# Substitution by substitution: a nanobody against glycine cleavage system H protein

The target was a bacterial glycine cleavage system H protein: MTNKVIKNLYYTKSDEWLKVEDDMGTVGITDYAQDQLGDIVYLEKIKKGKKLKQGEALTTIESVKAVSDVNTPVSGEVIEVNEKVMEDTSIINKEPYGEGWIAKINIDNKDELKKLMNNQEYSEYRKE

The starting binder was a nanobody (VHH): EVQLVESGGGLVQAGGSLRLSCVASGIIISESRIAWYRQPPGNERDWVATIYEDEIRYADSVKGRFTVSRDNAKNTLYLQMNSLEPEDTATYYCWDQVTNIWGQGTLVTVSS

This is the structural model for those sequences.
Amino acid sequence: MTNKVIKNLYYTKSDEWLKVEDDMGTVGITDYAQDQLGDIVYLEKIKKGKKLKQGEALTTIESVKAVSDVNTPVSGEVIEVNEKVMEDTSIINKEPYGEGWIAKINIDNKDELKKLMNNQEYSEYRKE
Amino acid sequence: EVQLVESGGGLVQAGGSLRLSCVASGIIISESRIAWYRQPPGNERDWVATIYEDEIRYADSVKGRFTVSRDNAKNTLYLQMNSLEPEDTATYYCWDQVTNIWGQGTLVTVSS
């Protein structure tokens, strides 16, 4: 089964995606990541206003198989948290690129995008 | 204003070589994540290679035949294409990831 990789997103080596709209970034985990984790059962609460540097843990995700950090693709401040996902983590498994988004970040510095992969680079990195 | 200008395309026989240039203004090539893409006639754009700092990644279809380099003094990115095949026929573009700016493209035609 080939995991889906979406155009017009940026990707990290730790399997997060970033959608950039002006100075706002929406963050989630990739289809590959949710597939590797299996059923997600817990997501650590994220505080609105939390300030992060690129690569720092935004939150921790727990599945039936593993515990993993969800790292922020860019430096910035958390401006929105997906409360639906906090109440029902299975949304991340079902729609990792859609309703399964985790947080929105006010991006400090768009220059940091140069450290992220595009969709085709990510596909090659994960051999898709 | 960011601008990318490709040049060096043309008609070449299979097995031949061609070097493409991408001259940048408004960004510094040595500090940028820049990619080469190509669009075969009637098809979608395909990723060819990306350079960022000292790391260069290539699509499998071009590994060993294409080489990316840059001349920082001229703010120019190069794509050296060797052992060209008819399947390499495409319009070649350079792209800056941070600004999402594309060049206008340069056409490469590889004949049998």

The site centered on the target's partly helical stretch from Lys114 to Lys127, alongside its residues Lys7 to Tyr10 and Lys13. It offered lysines, glutamates and a few nonpolar side chains. Numbering runs sequentially along each chain, without an antibody scheme. All structures and binding effects here were computed, and none was measured.

## 1. p.Tyr52Phe, p.Arg57Met and p.Trp95Gly

After these substitutions, predicted binding improved greatly over the start. In CDR2, Phe52 kept tyrosine's packing against target Lys114 and Lys115. Arg57 had only grazed target Glu121, whereas Met57 lay against Met117, Glu121 and Tyr125, a plausible home for a flexible, nonpolar chain. In CDR3, Gly95 gave up a faint contact with target Asn118. No one substitution could be credited, and all three were carried forward.

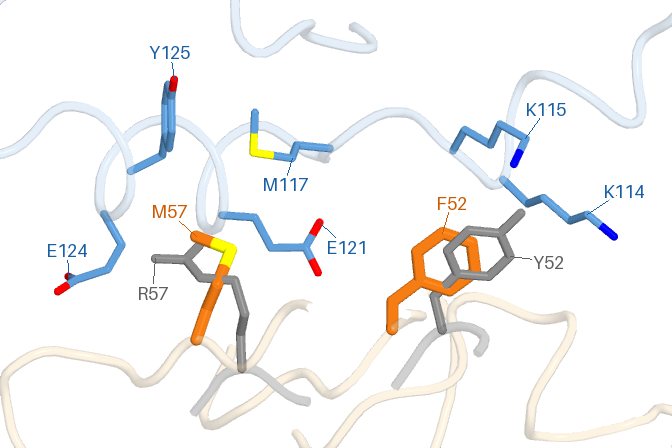
Substitutions p.Arg57Met and p.Tyr52Phe near target Lys114, Lys115, Met117, Glu121 and Tyr125, with old side chains gray, new ones orange and target residues blue. Throughout, dashed lines are the polar contacts of just the one model drawn; the text follows the consensus of the predictions, so the two can differ.

## 2. p.Tyr58Thr

Compared with the best design so far, the binder carrying p.Tyr58Thr lost predicted affinity. Both side chains at this CDR2 position merely brushed target Glu124. Binder Arg33 stopped packing against target Glu121, so the cost may have been indirect.

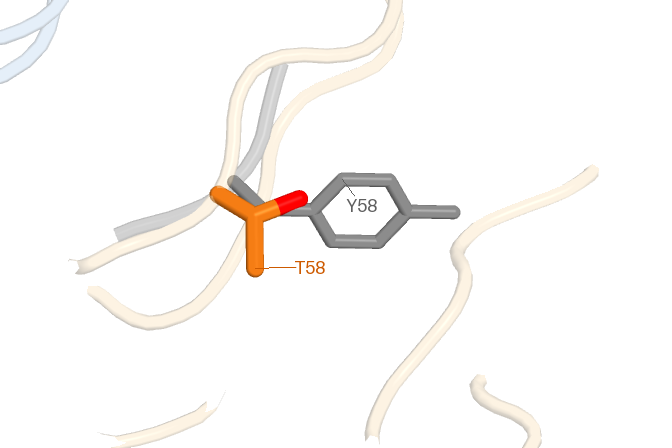
The binder at p.Tyr58Thr, with no target residue close enough to draw.

## 3. p.Arg33Gln, p.Tyr58Phe and p.Val98Ala

With these substitutions, the target was expected to find the binder a much looser partner, and no reliable complex emerged. CDR1's Arg33 had formed a salt bridge with target Glu121 and hydrogen bonds to the Lys114 and Leu116 backbone. Losing its charge was a plausible cause, but Ala98 also shortened a side chain that had rested on target Tyr10 and Asn118, and Phe58 removed a hydroxyl.

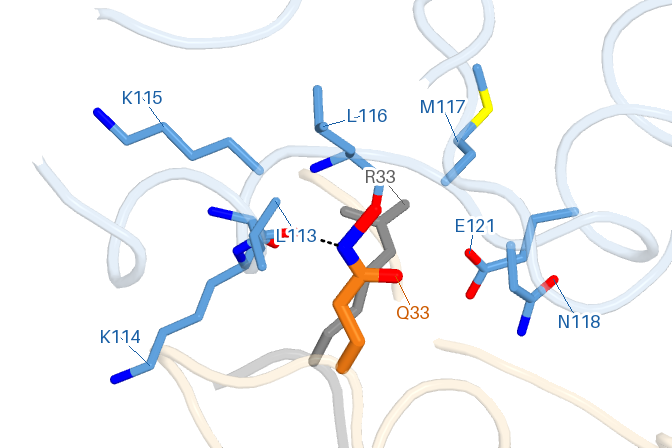
Substitution p.Arg33Gln beside target Lys114, Leu116 and Glu121.

## 4. p.Glu55Asp, p.Met57Tyr and p.Tyr58Arg

This CDR2 variant showed a large loss in computed affinity and could not be placed convincingly on the target. Asp55 shortened the acid that had paired with target Lys13, Tyr57 put a rigid ring where methionine had fitted, and Arg58 added charge at the periphery. Their effects could not be separated.

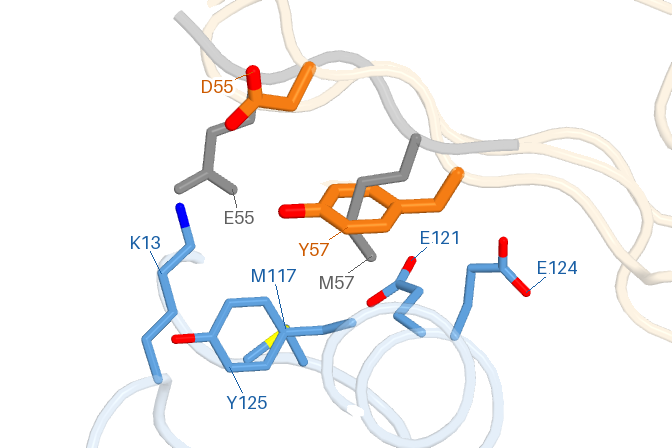
Substitutions p.Met57Tyr and p.Glu55Asp with target Lys13, Met117, Glu121 and Tyr125.

## 5. p.Met57Asn

The predicted change in binding was a steep decrease, again without a trustworthy pose. Short, polar asparagine was probably unable to replace methionine's packing against target Met117, Glu121 and Tyr125. Made alone, this substitution showed how much the prediction depended on position 57.

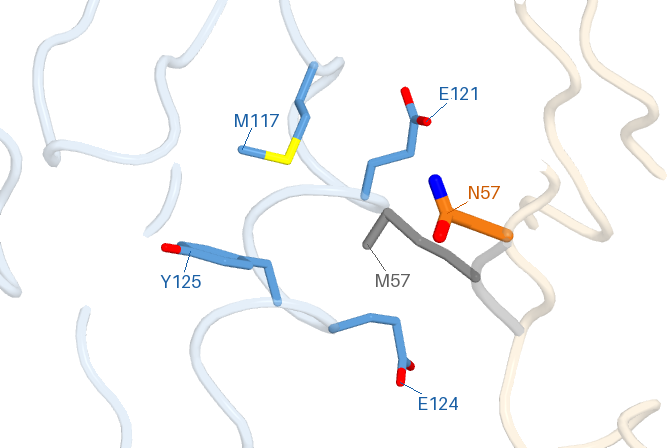
Substitution p.Met57Asn facing target Met117, Glu121 and Tyr125.

## 6. p.Thr50Val

Modelled binding deteriorated after p.Thr50Val in CDR2. Valine resembles threonine in shape and still packed against target Glu121, but it had no hydroxyl to hydrogen-bond with that carboxylate. This likely mattered, and binder Glu31 and Arg33 also lost their hydrogen bonds to target Lys114.

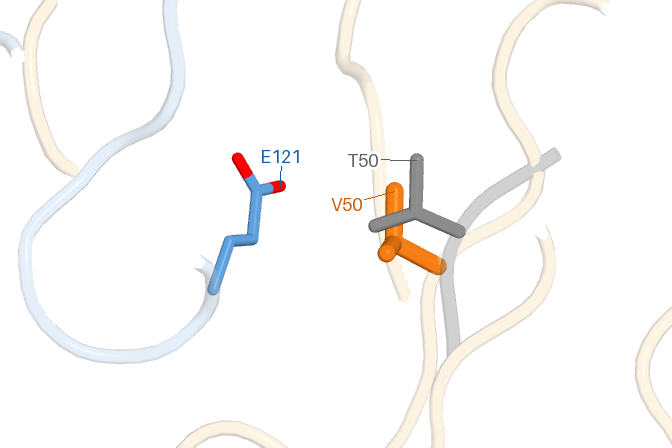
Substitution p.Thr50Val next to target Glu121.

## 7. p.Ile29Val

Against the best design so far, p.Ile29Val brought a gain in predicted affinity and was kept. Neither side chain at this CDR1 position made steady contact with the target. Elsewhere, binder Gln97 gained a hydrogen bond to target Asn118 and binder Val98 met target Leu113, while the binder's Arg33 and Thr50 lost some packing. These shifts did not clearly explain the gain.

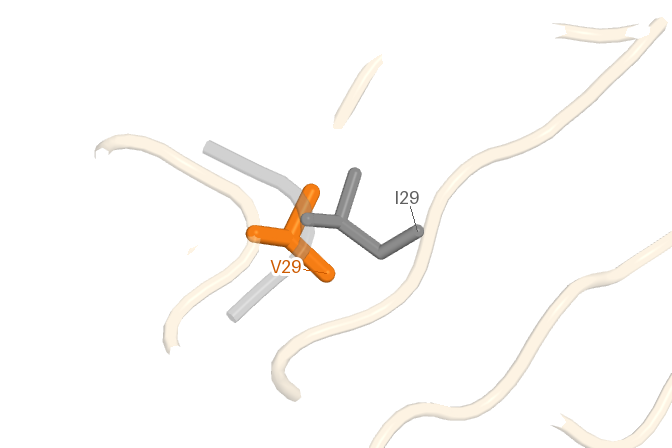
The binder at p.Ile29Val, with no target residue within drawing range.

## 8. p.Phe52Asn

With p.Phe52Asn built in, the binder was predicted to be a far looser partner. The ring had lain against target Lys114 and Lys115, whereas asparagine only skimmed Lys114. Binder Met57 also lost contact with target Met117. Lysine's long hydrocarbon stem can pack against an aromatic face, which may be why both tyrosine and phenylalanine sat well here.

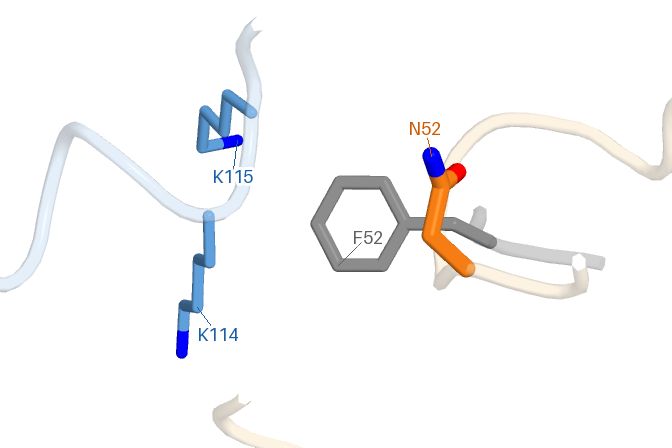
Substitution p.Phe52Asn alongside target Lys114 and Lys115.

## 9. p.Glu53Phe, p.Glu55Pro and p.Val98Tyr

Evaluated against the target, this variant suffered a large loss in computed affinity. CDR2 gave up two salt bridges, from Glu53 to target Lys115 and from Glu55 to target Lys13. Pro55 made no lasting contact, while Phe53 settled on target Leu116, Met117 and Glu121, and Tyr98 reached target Asn8, Tyr10 and Asn118. The new packing apparently could not offset the lost charge pairs or proline's constraint on the loop.

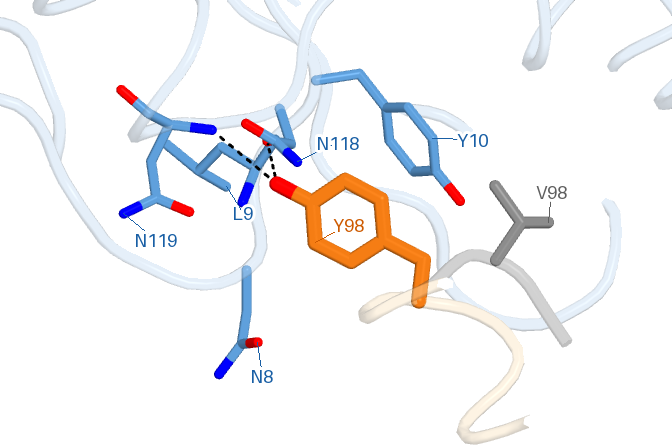
Substitution p.Val98Tyr near target Asn8, Leu9, Tyr10 and Asn118, with the old binder laid onto the new pose.

## 10. p.Val29Ile, p.Ser32Tyr and p.Gln97Arg

For this trio, the prediction was a decrease in binding. In CDR3, Arg97 traded glutamine's hydrogen bond with target Asn118 for one to the Met117 backbone, and packed against Tyr10 and Asn118. Neither CDR1 position held a steady contact, and binder Met57 slipped off target Tyr125. Because Ile29 reversed step 7, arginine could not be blamed alone.

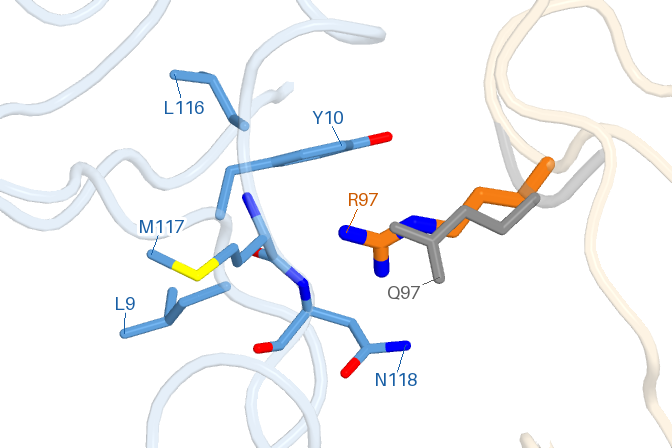
Substitution p.Gln97Arg among target Tyr10, Met117 and Asn118.

## 11. p.Glu53Gln

Predicted binding deteriorated sharply after p.Glu53Gln. Glutamine kept glutamate's length but not its charge, and the salt bridge to target Lys115 vanished with no steady contact in its place. CDR1's contacts around target Lys114 also rearranged. The charge itself therefore seemed important.

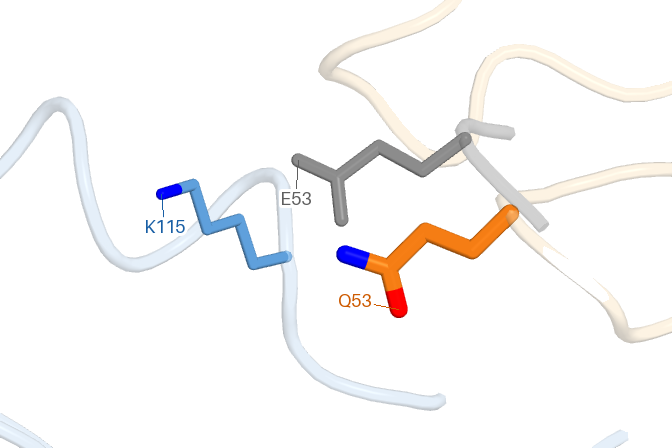
Substitution p.Glu53Gln opposite target Lys115.

## 12. p.Arg33Tyr

Relative to the best design so far, p.Arg33Tyr caused a large loss of predicted affinity. Tyrosine packed along target Lys115, Leu116, Met117 and Glu121, but lacked arginine's salt bridge and side-chain hydrogen bonds. Binder Phe52 also came away from both target lysines. Bulk appeared to be a poor replacement for arginine's polar network.

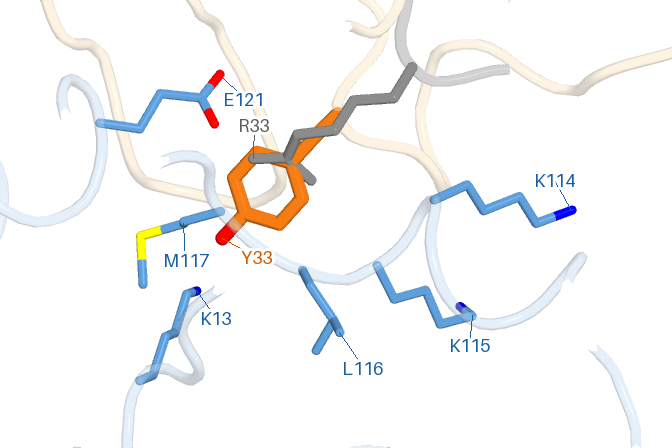
Substitution p.Arg33Tyr along target Lys114 to Met117 and Glu121.

## 13. p.Glu53Asp, p.Glu55Leu and p.Gln97Leu

These substitutions were expected to give the target a much looser partner. Asp53 kept the charge yet lost target Lys115, presumably for lack of reach. Leu55 packed against target Lys13 and Met117 in place of a salt bridge, and Leu97 touched target Asn118 without hydrogen bonding. With three polar links gone together, the blame could not be apportioned.

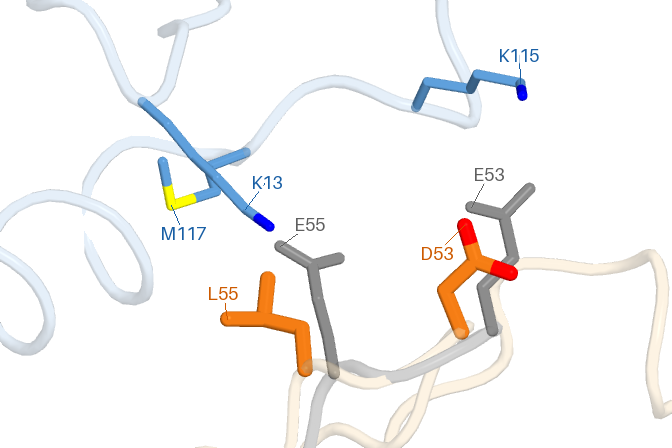
Substitutions p.Glu55Leu and p.Glu53Asp near target Lys13, Lys115 and Met117.

## 14. p.Glu31Thr

The p.Glu31Thr variant registered a loss in modelled affinity. Glu31 had hydrogen-bonded to target Lys114 through its backbone, while Thr31 hardly met that residue, and binder Met57 lost target Met117. Threonine has the same backbone atoms, so a shift in CDR1 or weaker attraction to the lysines may have been responsible.

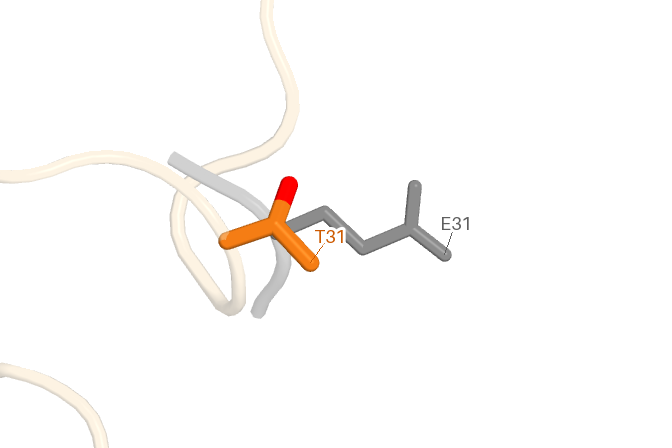
The binder at p.Glu31Thr, with no target residue near enough to show.

## 15. p.Val98Leu

The computed change in binding was an increase, and p.Val98Leu was carried forward. Val98 had packed against target Leu113, whereas the longer leucine lay against Asn8, Tyr10 and Asn118. Binder Gln97 switched its hydrogen bonding from target Asn118 to Asn119 and Gln120. This reseating of CDR3 seemed to outweigh losses that included the salt bridge from binder Glu44 to target Lys7.

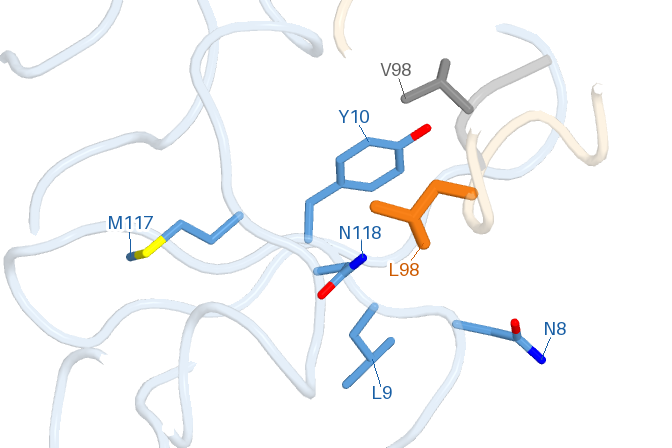
Substitution p.Val98Leu near target Asn8, Tyr10 and Asn118, with the old binder superimposed on the new pose.

## 16. p.Arg33Lys, p.Glu53Asp and p.Gln97Phe

Modelled binding fell steeply after these substitutions. Lys33 retained the salt bridge to target Glu121 and the hydrogen bond to Leu116, but not the one to Lys114. Asp53 again failed to engage target Lys115. Phe97 exchanged glutamine's hydrogen bonds for packing on target Tyr10 and Asn118, while binder Leu98 lost target Asn8 and Asn118. Any of the three may have contributed.

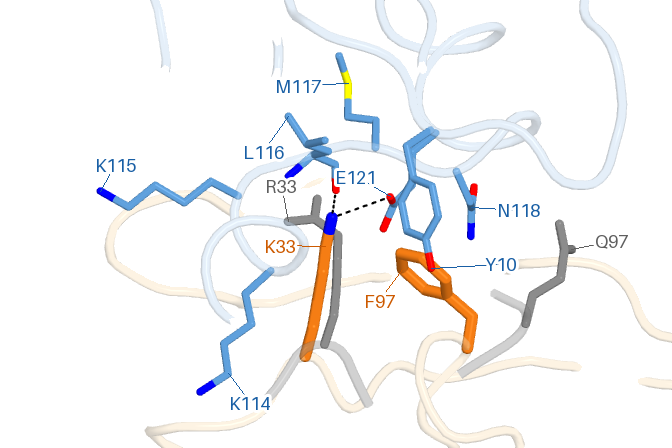
Substitutions p.Arg33Lys and p.Gln97Phe with target Tyr10, Lys114, Leu116, Asn118 and Glu121.

## 17. p.Gln97Ile, p.Leu98Ala and p.Asn100Asp

Beside the best design so far, this CDR3 variant showed far lower predicted affinity. Ile97 rested on target Asn118 without the hydrogen bonds to Asn119 and Gln120, and Ala98 reached only target Tyr10. Position 100 had no steady contact before or after. Weaker anchoring at 97 and 98 was the likeliest explanation.

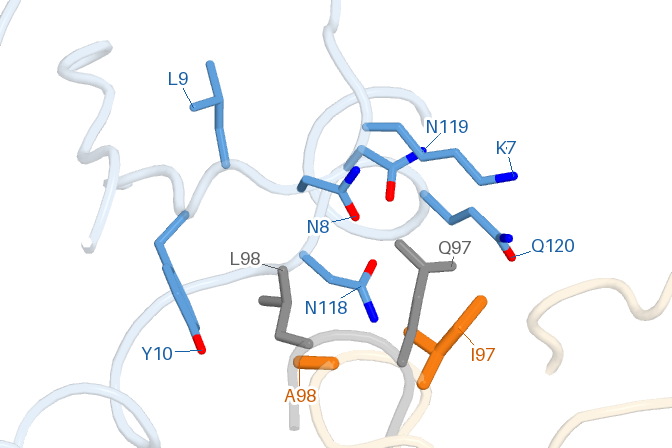
Substitutions p.Gln97Ile and p.Leu98Ala near target Asn8, Tyr10, Asn118, Asn119 and Gln120.

## What this target wants

The best design came from step 15 and carried p.Ile29Val, p.Tyr52Phe, p.Arg57Met, p.Trp95Gly and p.Val98Leu. Its interface was modelled with confidence, and it was predicted to bind far better than the start.

Its sequence: EVQLVESGGGLVQAGGSLRLSCVASGIIVSESRIAWYRQPPGNERDWVATIFEDEIMYADSVKGRFTVSRDNAKNTLYLQMNSLEPEDTATYYCGDQLTNIWGQGTLVTVSS

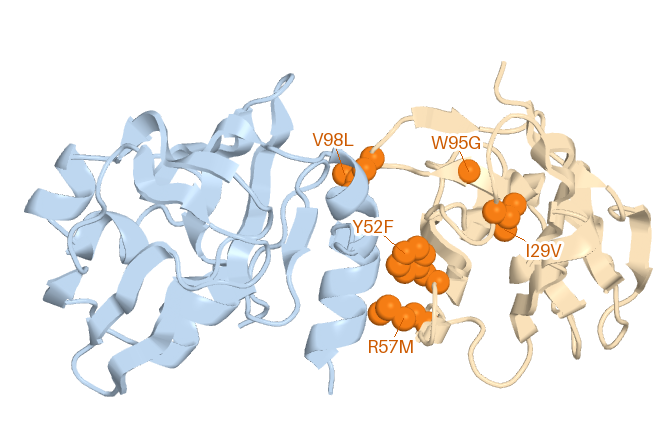
The final complex, with the target pale blue, the binder pale orange and side chains that differ from the start as orange spheres.

The predictions favored a polar core around target Glu121, with binder Arg33 supplying charge and hydrogen bonds to the target backbone, and Thr50 a hydroxyl. They favored full-length glutamate at binder position 53 for target Lys115 and, on evidence from combined substitutions only, Glu55 for Lys13 and Gln97 for Asn119 and Gln120.

For packing, they favored an aromatic ring at binder position 52 against target Lys114 and Lys115, methionine at 57 near Glu121 and Tyr125, and leucine at 98 against Tyr10. The binder's Val29, Glu31 and Tyr58 were also preferred, for less clear reasons. Its framework residues Tyr37 and Trp47 contacted target Asn118 and the Gln120 to Glu124 region, but were never varied.

The predictions argued against small polar residues at 52 and 57, against shortening or neutralizing Glu53, and against trading salt bridges or hydrogen bonds for nonpolar bulk.